Editing a nanobody against a VapC family toxin

The target is a type II toxin-antitoxin system VapC family toxin from Verrucomicrobiales.

Target sequence: MKLLLDTCAALWWWDGSSRLSAAAEAALEEQSNEVALHQVTFLEIAIKHSRGKLGIPKAPQALVAEALEEYELAYHRLGDRDIVRLATLPLHHRDPFDRLLIAHALEHSLTVVTSDSKFAEYGVSVLW

Starting nanobody, numbered sequentially along the chain: EVQLVESGGGLVQAGGSLRLSCVASGIRSRLYYMAWYRQPPGNERDWVATIWFKFTTYADSVKGRFTVSRDNAKNTLYLQMNSLEPEDTATYYCWDRRRQIWGQGTLVTVSS

A model of the two together, with the target as the first chain:
């Protein structure tokens, strides 16, 4: 499977949190699966850090760089096709970060690892 | 069933060194956020060191003397203890944050 992390799932996975479901952990640790981190997640981490809401004692760049190396993640950047796809999404969510992840997942046929059931309302594959 | 088993404790003279190991068995996934604690005789369990990714943190009392590390291929956490002092005498435990489990402990006795 080709997996895309949402921000909460990424942070819970990296922190070893029990909030990460057993199914999500199994899929993320499966060697045949490709796991991607999107640049939008890095942006969201940076914003949370700047507001003192991240709860992790590392600068966002150091955290993301170590996670990319440790977990051998594919790093996906925001592209114009994602932005165009975003414009056509139904208005189920107001959060622009979630909408960009959904647009990217639809554009590239990715399964989103997320605990948020609202992602499925866009027709994106969800794993939790 | 997931278990943590510490080893490497024993009797050592002050100024000596020991290396503790904590082997995780019955797991399929990586060791993420792991820590060492110690319980001196008649006292509460105190934090010693934490490892998360390559990031390590230490209690002030052990900085510069102790080094935490891990080998993910062996599911093993290590604590290298150098320049041991009698105050380091304790039962040492490893702890797995994700699973909220402790090992059985390994006794370290530092004689003067």
């Amino acid at each position: 499977m080709k997996l895309l992390l949402d921000t909460c799932a990424a942070l819970w996975w990296w922190d070893g949190s029990s909030r990460l479901s057993a199914a999500a952990e199994a899929a993320l640790e499966e060697q045949s699966n490709e796991v991607a981190l999107h640049q939008v997640t890095f942006l969201e981490i940076a914003i949370k850090h700047s507001r003192g809401k991240l709860g992790i004692p590392k600068a966002p760049q150091a955290l993301v760089a170590e996670a990319l190396e440790e977990y051998e993640l594919a790093y996906h950047r925001l592209g114009d096709r994602d932005i165009v796809r975003l414009a056509t999404l139904p208005l189920h969510h107001r959060d622009p970060f979630d909408r960009l992840l959904i647009a990217h997942a639809l554009e590239h046929s990715l399964t989103v690892v997320t605990s948020d059931s609202k992602f499925a309302e866009y027709g994106v594959s969800v794993l939790w | 069933e997931v278990q943590l088993v510490e080893s490497g404790g024993g009797l050592v003279q002050a100024g000596g060194s020991l290396r503790l190991s904590c082997v995780a068995s019955g797991i399929r996934s990586r060791l993420y956020y792991m820590a060492w604690y110690r319980q001196p005789p008649g006292n509460e369990r105190d934090w010693v060191a934490t490892i998360w990714f390559k990031f390590t943190t230490y209690a002030d009392s052990v900085k510069g003397r102790f080094t935490v590390s891990r080998d993910n291929a062996k599911n093993t956490l290590y604590l290298q203890m150098n320049s041991l002092e009698p105050e380091d005498t304790a039962t040492y435990y490893c702890w797995d944050r994700r699973r909220q489990i402790w090992g059985q402990g390994t006794l370290v006795t530092v004689s003067s």

All structures and binding outcomes here are computed predictions, with no measurements behind them.

The first trial is W52->V, and the call is that predicted binding is down. In the starting binder, W52 of CDR2 hydrogen-bonds to the backbone of target W14 and lies against target W14, D15, I56 and L63. The variant cannot be placed reliably on the target. Valine probably lacks the reach to cover this patch, and it has no side-chain donor to replace the indole NH. The starting binder remains the working design.

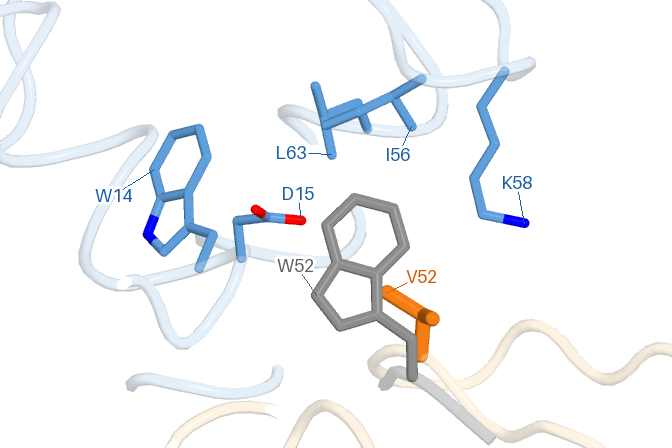
W52->V beside target W14, D15, I56, K58 and L63, with the old side chain in gray, the new one in orange and target residues in blue. These views use one predicted model apiece and draw its polar contacts as dashes; the text counts only contacts that most of the models share.

Introduced into the binder, Y33->S/F55->Y gives a predicted affinity that is compromised. Binder Y33, in CDR1, only grazes target D15, while binder F55, in CDR2, rests on target K58 and E66. The pair removes one aromatic ring and adds a hydroxyl to another. No dependable model of the complex emerges, and the loss cannot be assigned to either edit. Both are dropped.

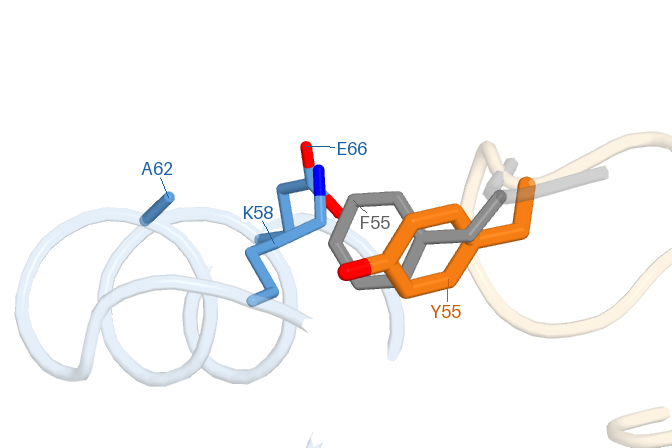
F55->Y with target K58, A62 and E66.

Relative to the working design, F53->V makes the modelled interaction with the target much weaker. The CDR2 phenylalanine sits among the helical target residues W14, E66, A67, E70 and Y71, and with valine the binding arrangement becomes uncertain. A broad ring can meet aromatic side chains and the aliphatic stems of glutamates together, which a short branched side chain probably cannot. F53 stays.

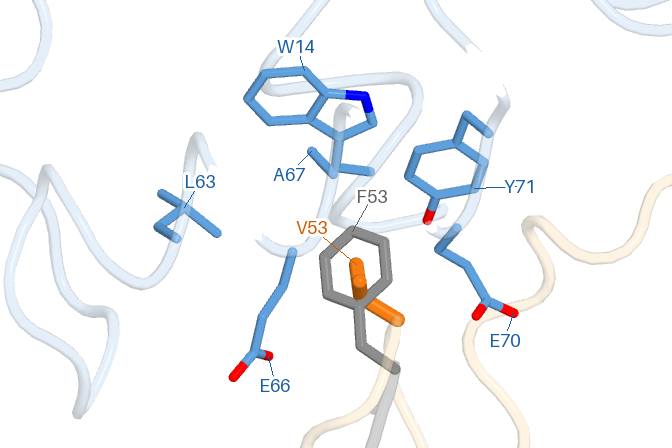
F53->V with target W14, L63, E66, A67, E70 and Y71.

The next trial is Y32->I, and the predicted verdict is a gain. The CDR1 tyrosine hydrogen-bonds to target W13 and E29 and contacts target W13, G16 and Y71. Isoleucine gives up the hydrogen bonds and settles against target E70 and Y71. Nearby, binder R30 gains packing and a salt bridge with target E70, and binder Y33 comes to rest on target D15. A compact nonpolar side chain may let the loop seat better, outweighing the polar contacts lost. The working design now carries I32.

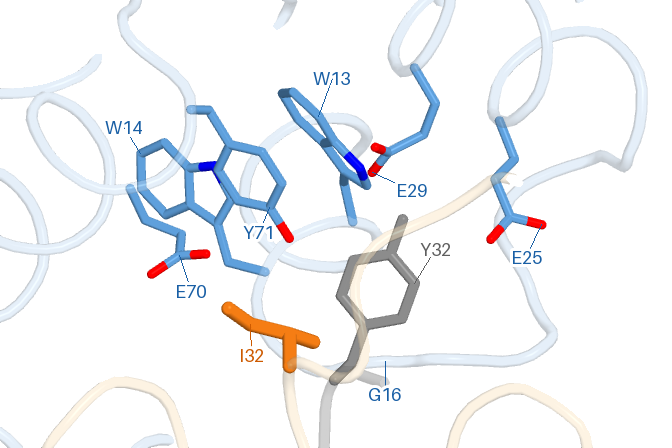
Y32->I with target W13, W14, G16, E25, E29, E70 and Y71.

Applied to this binder, S29->I is predicted to be highly detrimental to binding. Binder S29, in CDR1, hydrogen-bonds to target E25 and lies close against target E25 and E29. The isoleucine variant has no trustworthy bound structure. A small hydroxyl suits these acidic helix residues, whereas isoleucine cannot donate a side-chain hydrogen bond and may crowd them. Serine is retained.

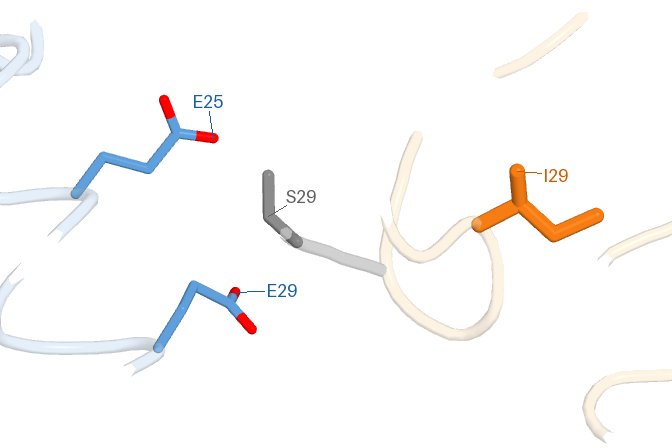
S29->I near target E25 and E29, with the variant laid onto the earlier design's pose.

With I32->V/W52->I, the binder's computed affinity falls sharply. Binder I32 contacts target E70 and Y71, and binder W52 bonds to the backbone of target W14 while touching target W14, I56, K58 and L63. Both side chains shrink, and the model no longer settles on a clear placement. The result agrees with the earlier loss on replacing W52, although valine at binder position 32 may also contribute. Neither edit is kept.

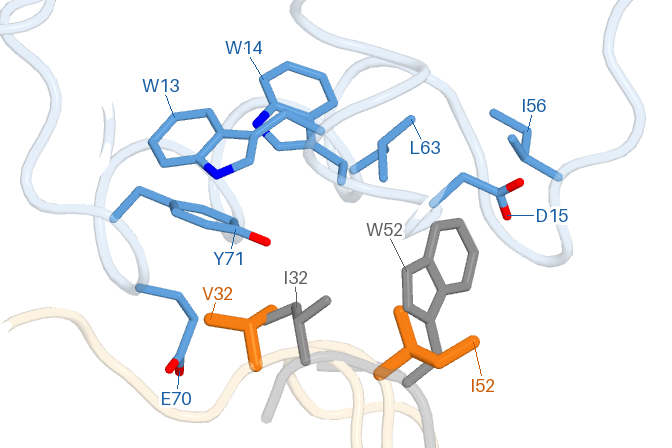
I32->V/W52->I with target W13, W14, D15, I56, L63, E70 and Y71.

For F55->W, the call is that predicted binding is up. At this CDR2 position, phenylalanine and tryptophan meet the same target residues, K58, A62 and E66, while binder W52 loses its packing against target W14. The contacts alone therefore do not explain the gain. One plausible reading is that the larger indole covers more of the alanine and of the lysine and glutamate stems. W55 joins the working design.

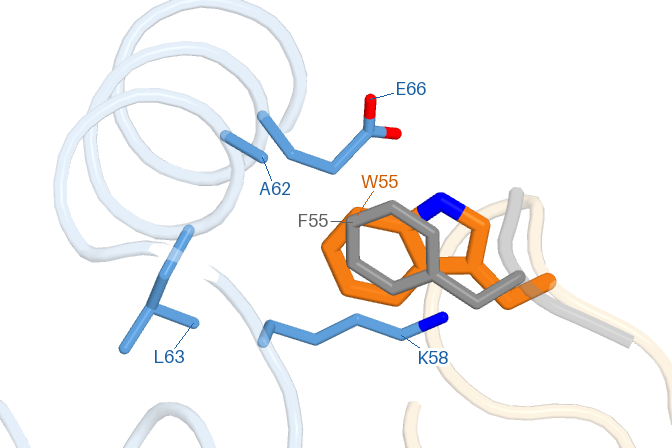
F55->W with target K58, A62, L63 and E66.

Introduced together, M34->A/R97->K gives an expected affinity that is improved. Binder position 34, in CDR1, has no persistent contact with the target as either methionine or alanine. In CDR3, lysine keeps the arginine's salt bridge to target D15 and its hydrogen bond to that residue's backbone, but loses its packing on target D15 and G16. Binder W52 also ceases to lie against target D15. The positive charge is preserved, but nothing in these contacts accounts for the improvement, and neither edit can be credited alone. Both are carried forward.

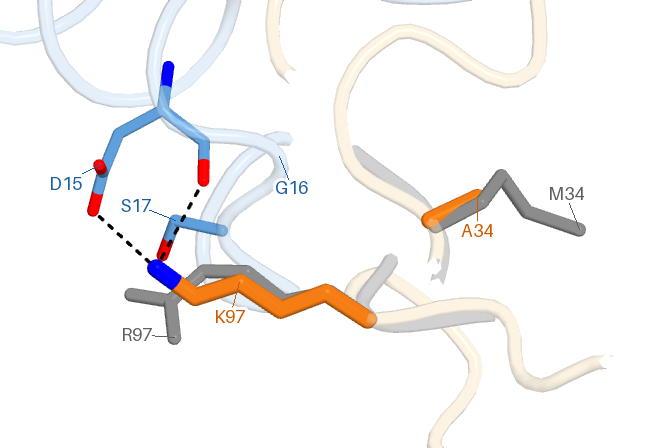
M34->A/R97->K with target D15, G16 and S17.

Compared with the working design, F53->L makes the predicted interaction much weaker. Leucine still reaches target E66 and E70 but loses the ring's contacts with target W14, A67 and Y71. Binder S29 also lets go of target E25 and E29. A new salt bridge from binder K54 to target E70 and a contact between binder W55 and target P57 do not compensate. Taken with the valine result, this suggests that the site needs the size and flat shape of the ring as well as its hydrophobicity. The edit is discarded.

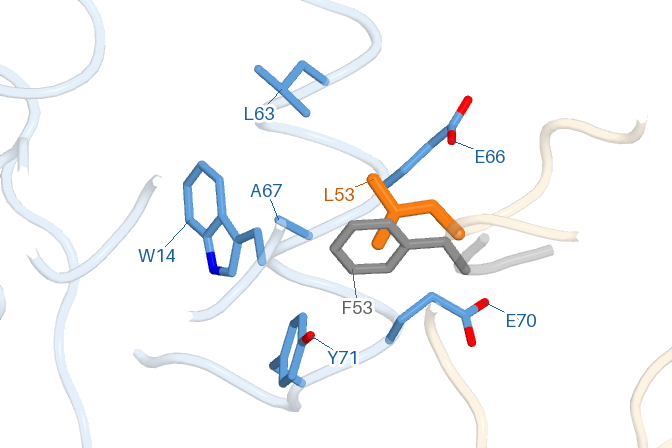
F53->L with target W14, L63, E66, A67, E70 and Y71.

The following trial is I32->R/W55->F, and the computed verdict is a large loss. Binder R32 forms salt bridges with target E29 and E70, bonds to the E70 backbone and keeps the contact with target Y71. However, binder R30 loses its own salt bridge and packing with target E70, so the arginines may be competing for the same partner. Binder F55 holds target K58 and E66 but no longer reaches A62. This trial alone cannot divide the cost between the edits, and the working design is unchanged.

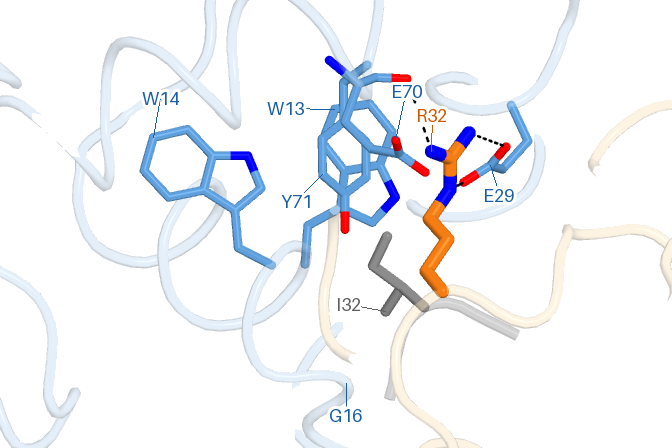
I32->R with target W13, W14, G16, E29, E70 and Y71.

In this binder, K97->Y is predicted to be very harmful to binding. The lysine's salt bridge and backbone hydrogen bond with target D15 disappear, and tyrosine merely brushes target G16. Neighboring binder R98 loses its backbone-to-backbone hydrogen bond with target G16, although binder W52 regains packing on target W14 and D15. Since arginine and lysine both pair with the aspartate, positive charge is probably what this position needs. K97 is kept.

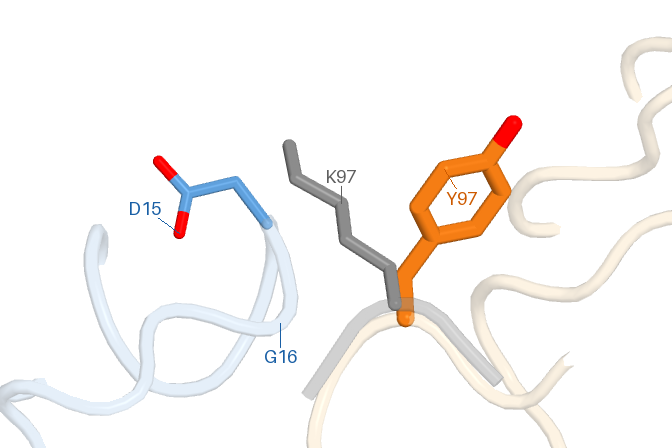
K97->Y with target D15 and G16.

When the binder is modified by I32->N, its modelled affinity falls steeply. Asparagine hydrogen-bonds to target Y71 and the backbone of target W14 and still lies against Y71, but it gives up the isoleucine's contact with target E70. Binder R98 again loses its backbone bond to target G16. Tyrosine, arginine and asparagine all make polar contacts from this position without matching the isoleucine designs, perhaps because those bonds do not repay the cost of taking a polar group out of water. I32 remains.

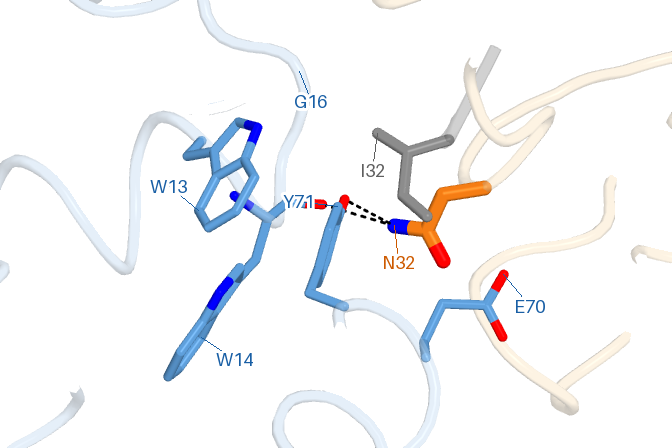
I32->N with target W13, W14, G16, E70 and Y71.

The call for R30->Y is that predicted binding is far down. The CDR1 arginine forms a salt bridge with target E70 and lies along target E70 and Y71, whereas tyrosine scarcely reaches E70. Binder S29 loses its hold on target E25 and E29, and a new salt bridge between binder R99 and target E29 does not make up the difference. The long, charged side chain appears to anchor CDR1 on this acidic surface, and it stays in the working design.

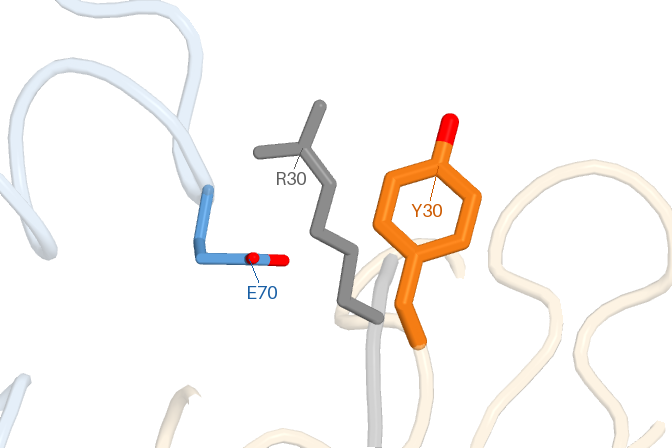
R30->Y near target E70, with the old binder laid onto the new pose.

Introduced on its own, W55->F gives a predicted affinity that is reduced. Phenylalanine keeps target K58 and E66 but loses target A62, consistent with the larger ring covering this patch better. The drop is smaller than for I32->R/W55->F, which suggests that the arginine added a cost of its own in that pair. Tryptophan is retained.

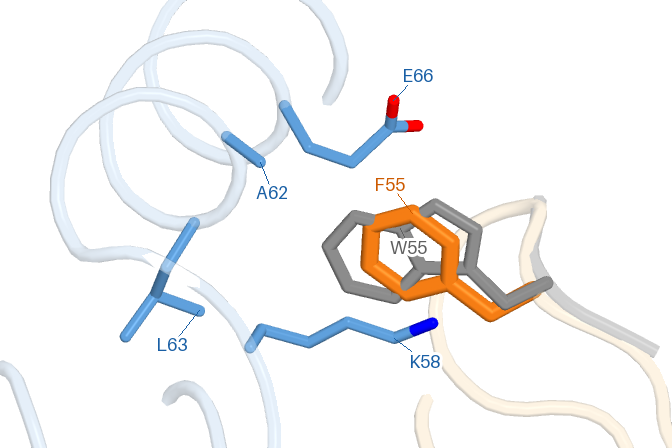
W55->F with target K58, A62, L63 and E66.

Relative to the working design, I32->V/R98->N makes the computed interaction far weaker. Valine preserves the contacts with target E70 and Y71. In CDR3, binder R98 forms a salt bridge with target E25, lies against target G16 and E25, and hydrogen-bonds to the backbone of target W13, G16 and S17. Of these, asparagine keeps only the bond to W13. Binder S29 also detaches from target E25 and E29, while binder R28 and R99 gain contacts with target Q31 and E29, respectively. Losing the arginine's reach and charge is the likelier cause, but the edits are not separated. Both are set aside.

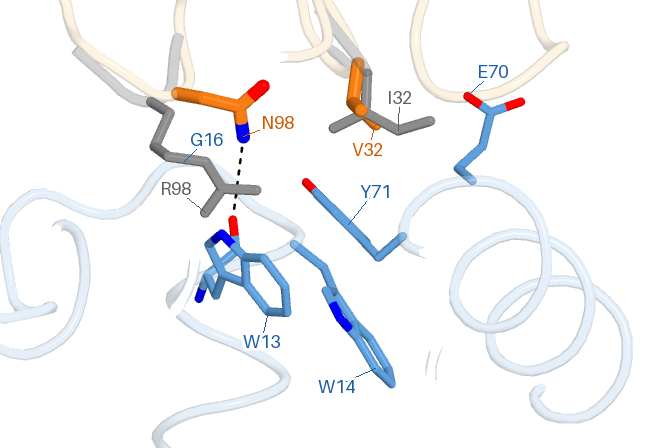
I32->V/R98->N with target W13, W14, G16, E70 and Y71, with the old binder laid onto the new pose.

The next edit is K54->G, and the predicted verdict is a heavy loss. Binder K54 rests against target E66, and the glycine variant yields no reliable complex. That modest contact hardly explains so large an effect. Glycine may loosen the part of CDR2 that presents binder W52, F53 and W55, and it also removes a positive charge near an acidic helix. Lysine stays.

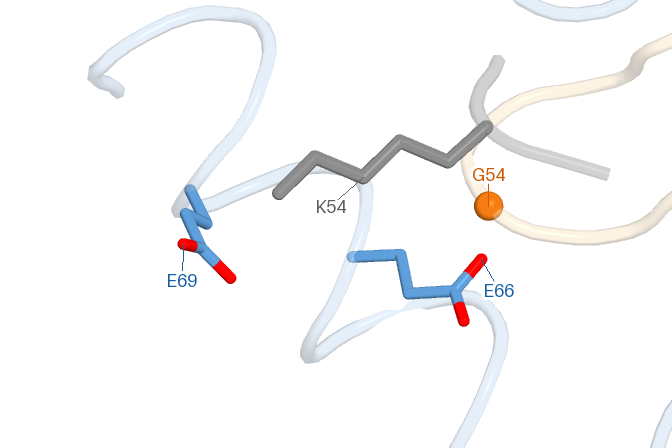
K54->G with target E66 and E69.

Applied to the working design, F53->I is predicted to be strongly detrimental to binding. With isoleucine in place of the ring that spans target W14, E66, A67, E70 and Y71, the binder's position on the target is poorly defined. Valine, leucine and isoleucine all fare much worse here, supporting the inference that an aliphatic side chain cannot fill this site as phenylalanine does. The edit is not adopted.

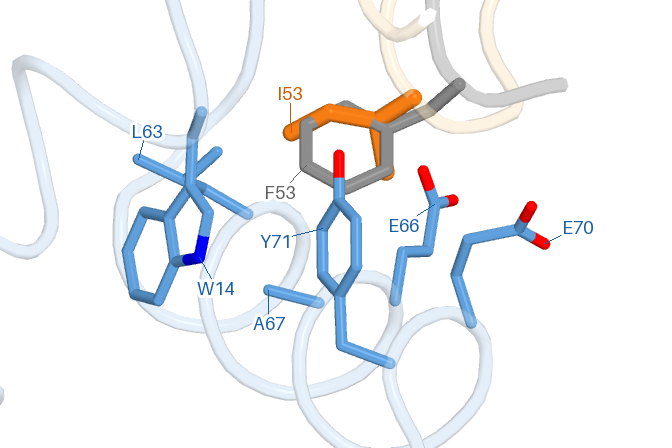
F53->I with target W14, L63, E66, A67, E70 and Y71.

Through Y33->I, the binder's expected affinity falls markedly. Tyrosine makes only glancing contact with target D15 and G16, and isoleucine actually packs against D15, although binder R30 loses its packing on target E70. These small changes do not account for the size of the loss. The tyrosine may support the shape of the binding loops, which would also fit the earlier loss with Y33->S/F55->Y. Y33 is retained.

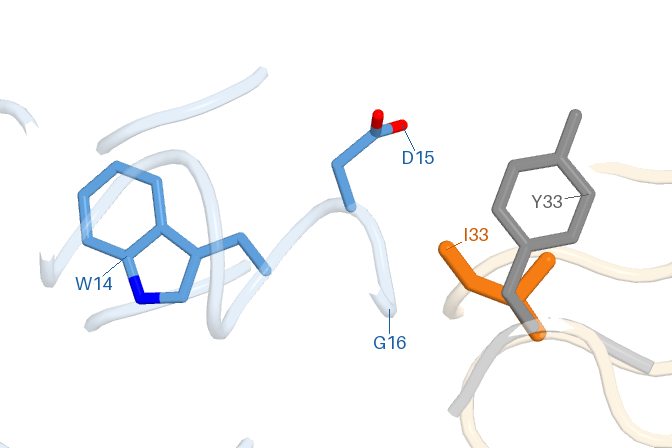
Y33->I with target W14, D15 and G16.

The best design overall carries Y32->I/M34->A/F55->W/R97->K. It is predicted to bind far better than the starting nanobody, and its interface is modelled with confidence.

Final sequence: EVQLVESGGGLVQAGGSLRLSCVASGIRSRLIYAAWYRQPPGNERDWVATIWFKWTTYADSVKGRFTVSRDNAKNTLYLQMNSLEPEDTATYYCWDKRRQIWGQGTLVTVSS

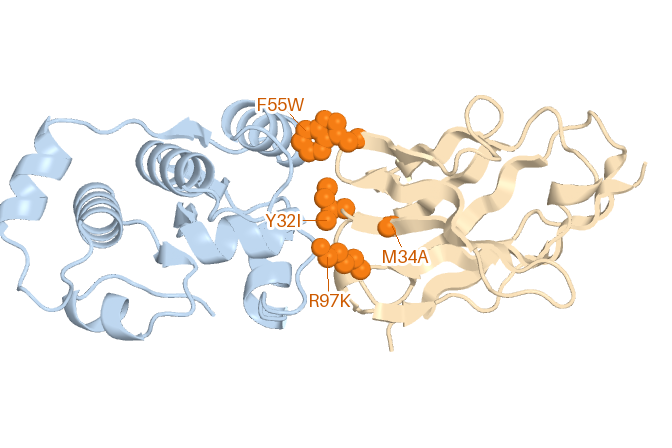
The whole final complex, with the target in pale blue, the binder in pale orange and the side chains that differ from the start as orange spheres.

For this target, the predictions favor large aromatic side chains in CDR2. Binder W52 bonds to the backbone of target W14 and covers target I56, K58 and L63, binder F53 spans target W14, A67, Y71 and the nearby glutamates, and binder W55 lies over target K58, A62 and E66. In CDR1 they favor nonpolar I32 against target E70 and Y71, small polar S29 beside target E25 and E29, and retention of Y33 despite its slight contact.

Around these, the predictions favor positive charges facing the target's acidic residues: binder R30 at target E70, binder K54 near target E66, binder K97 at target D15 and binder R98 at target E25. In the final model, binder R99 also pairs with target E25, and the binder's framework residues R70 and N72 engage target E70, though none of these is tested by an edit. The changes to avoid are aliphatic replacements for the aromatic rings, neutral replacements for the tested basic residues, nonpolar bulk at binder position 29 and polar side chains at binder position 32, even when they add hydrogen bonds or salt bridges.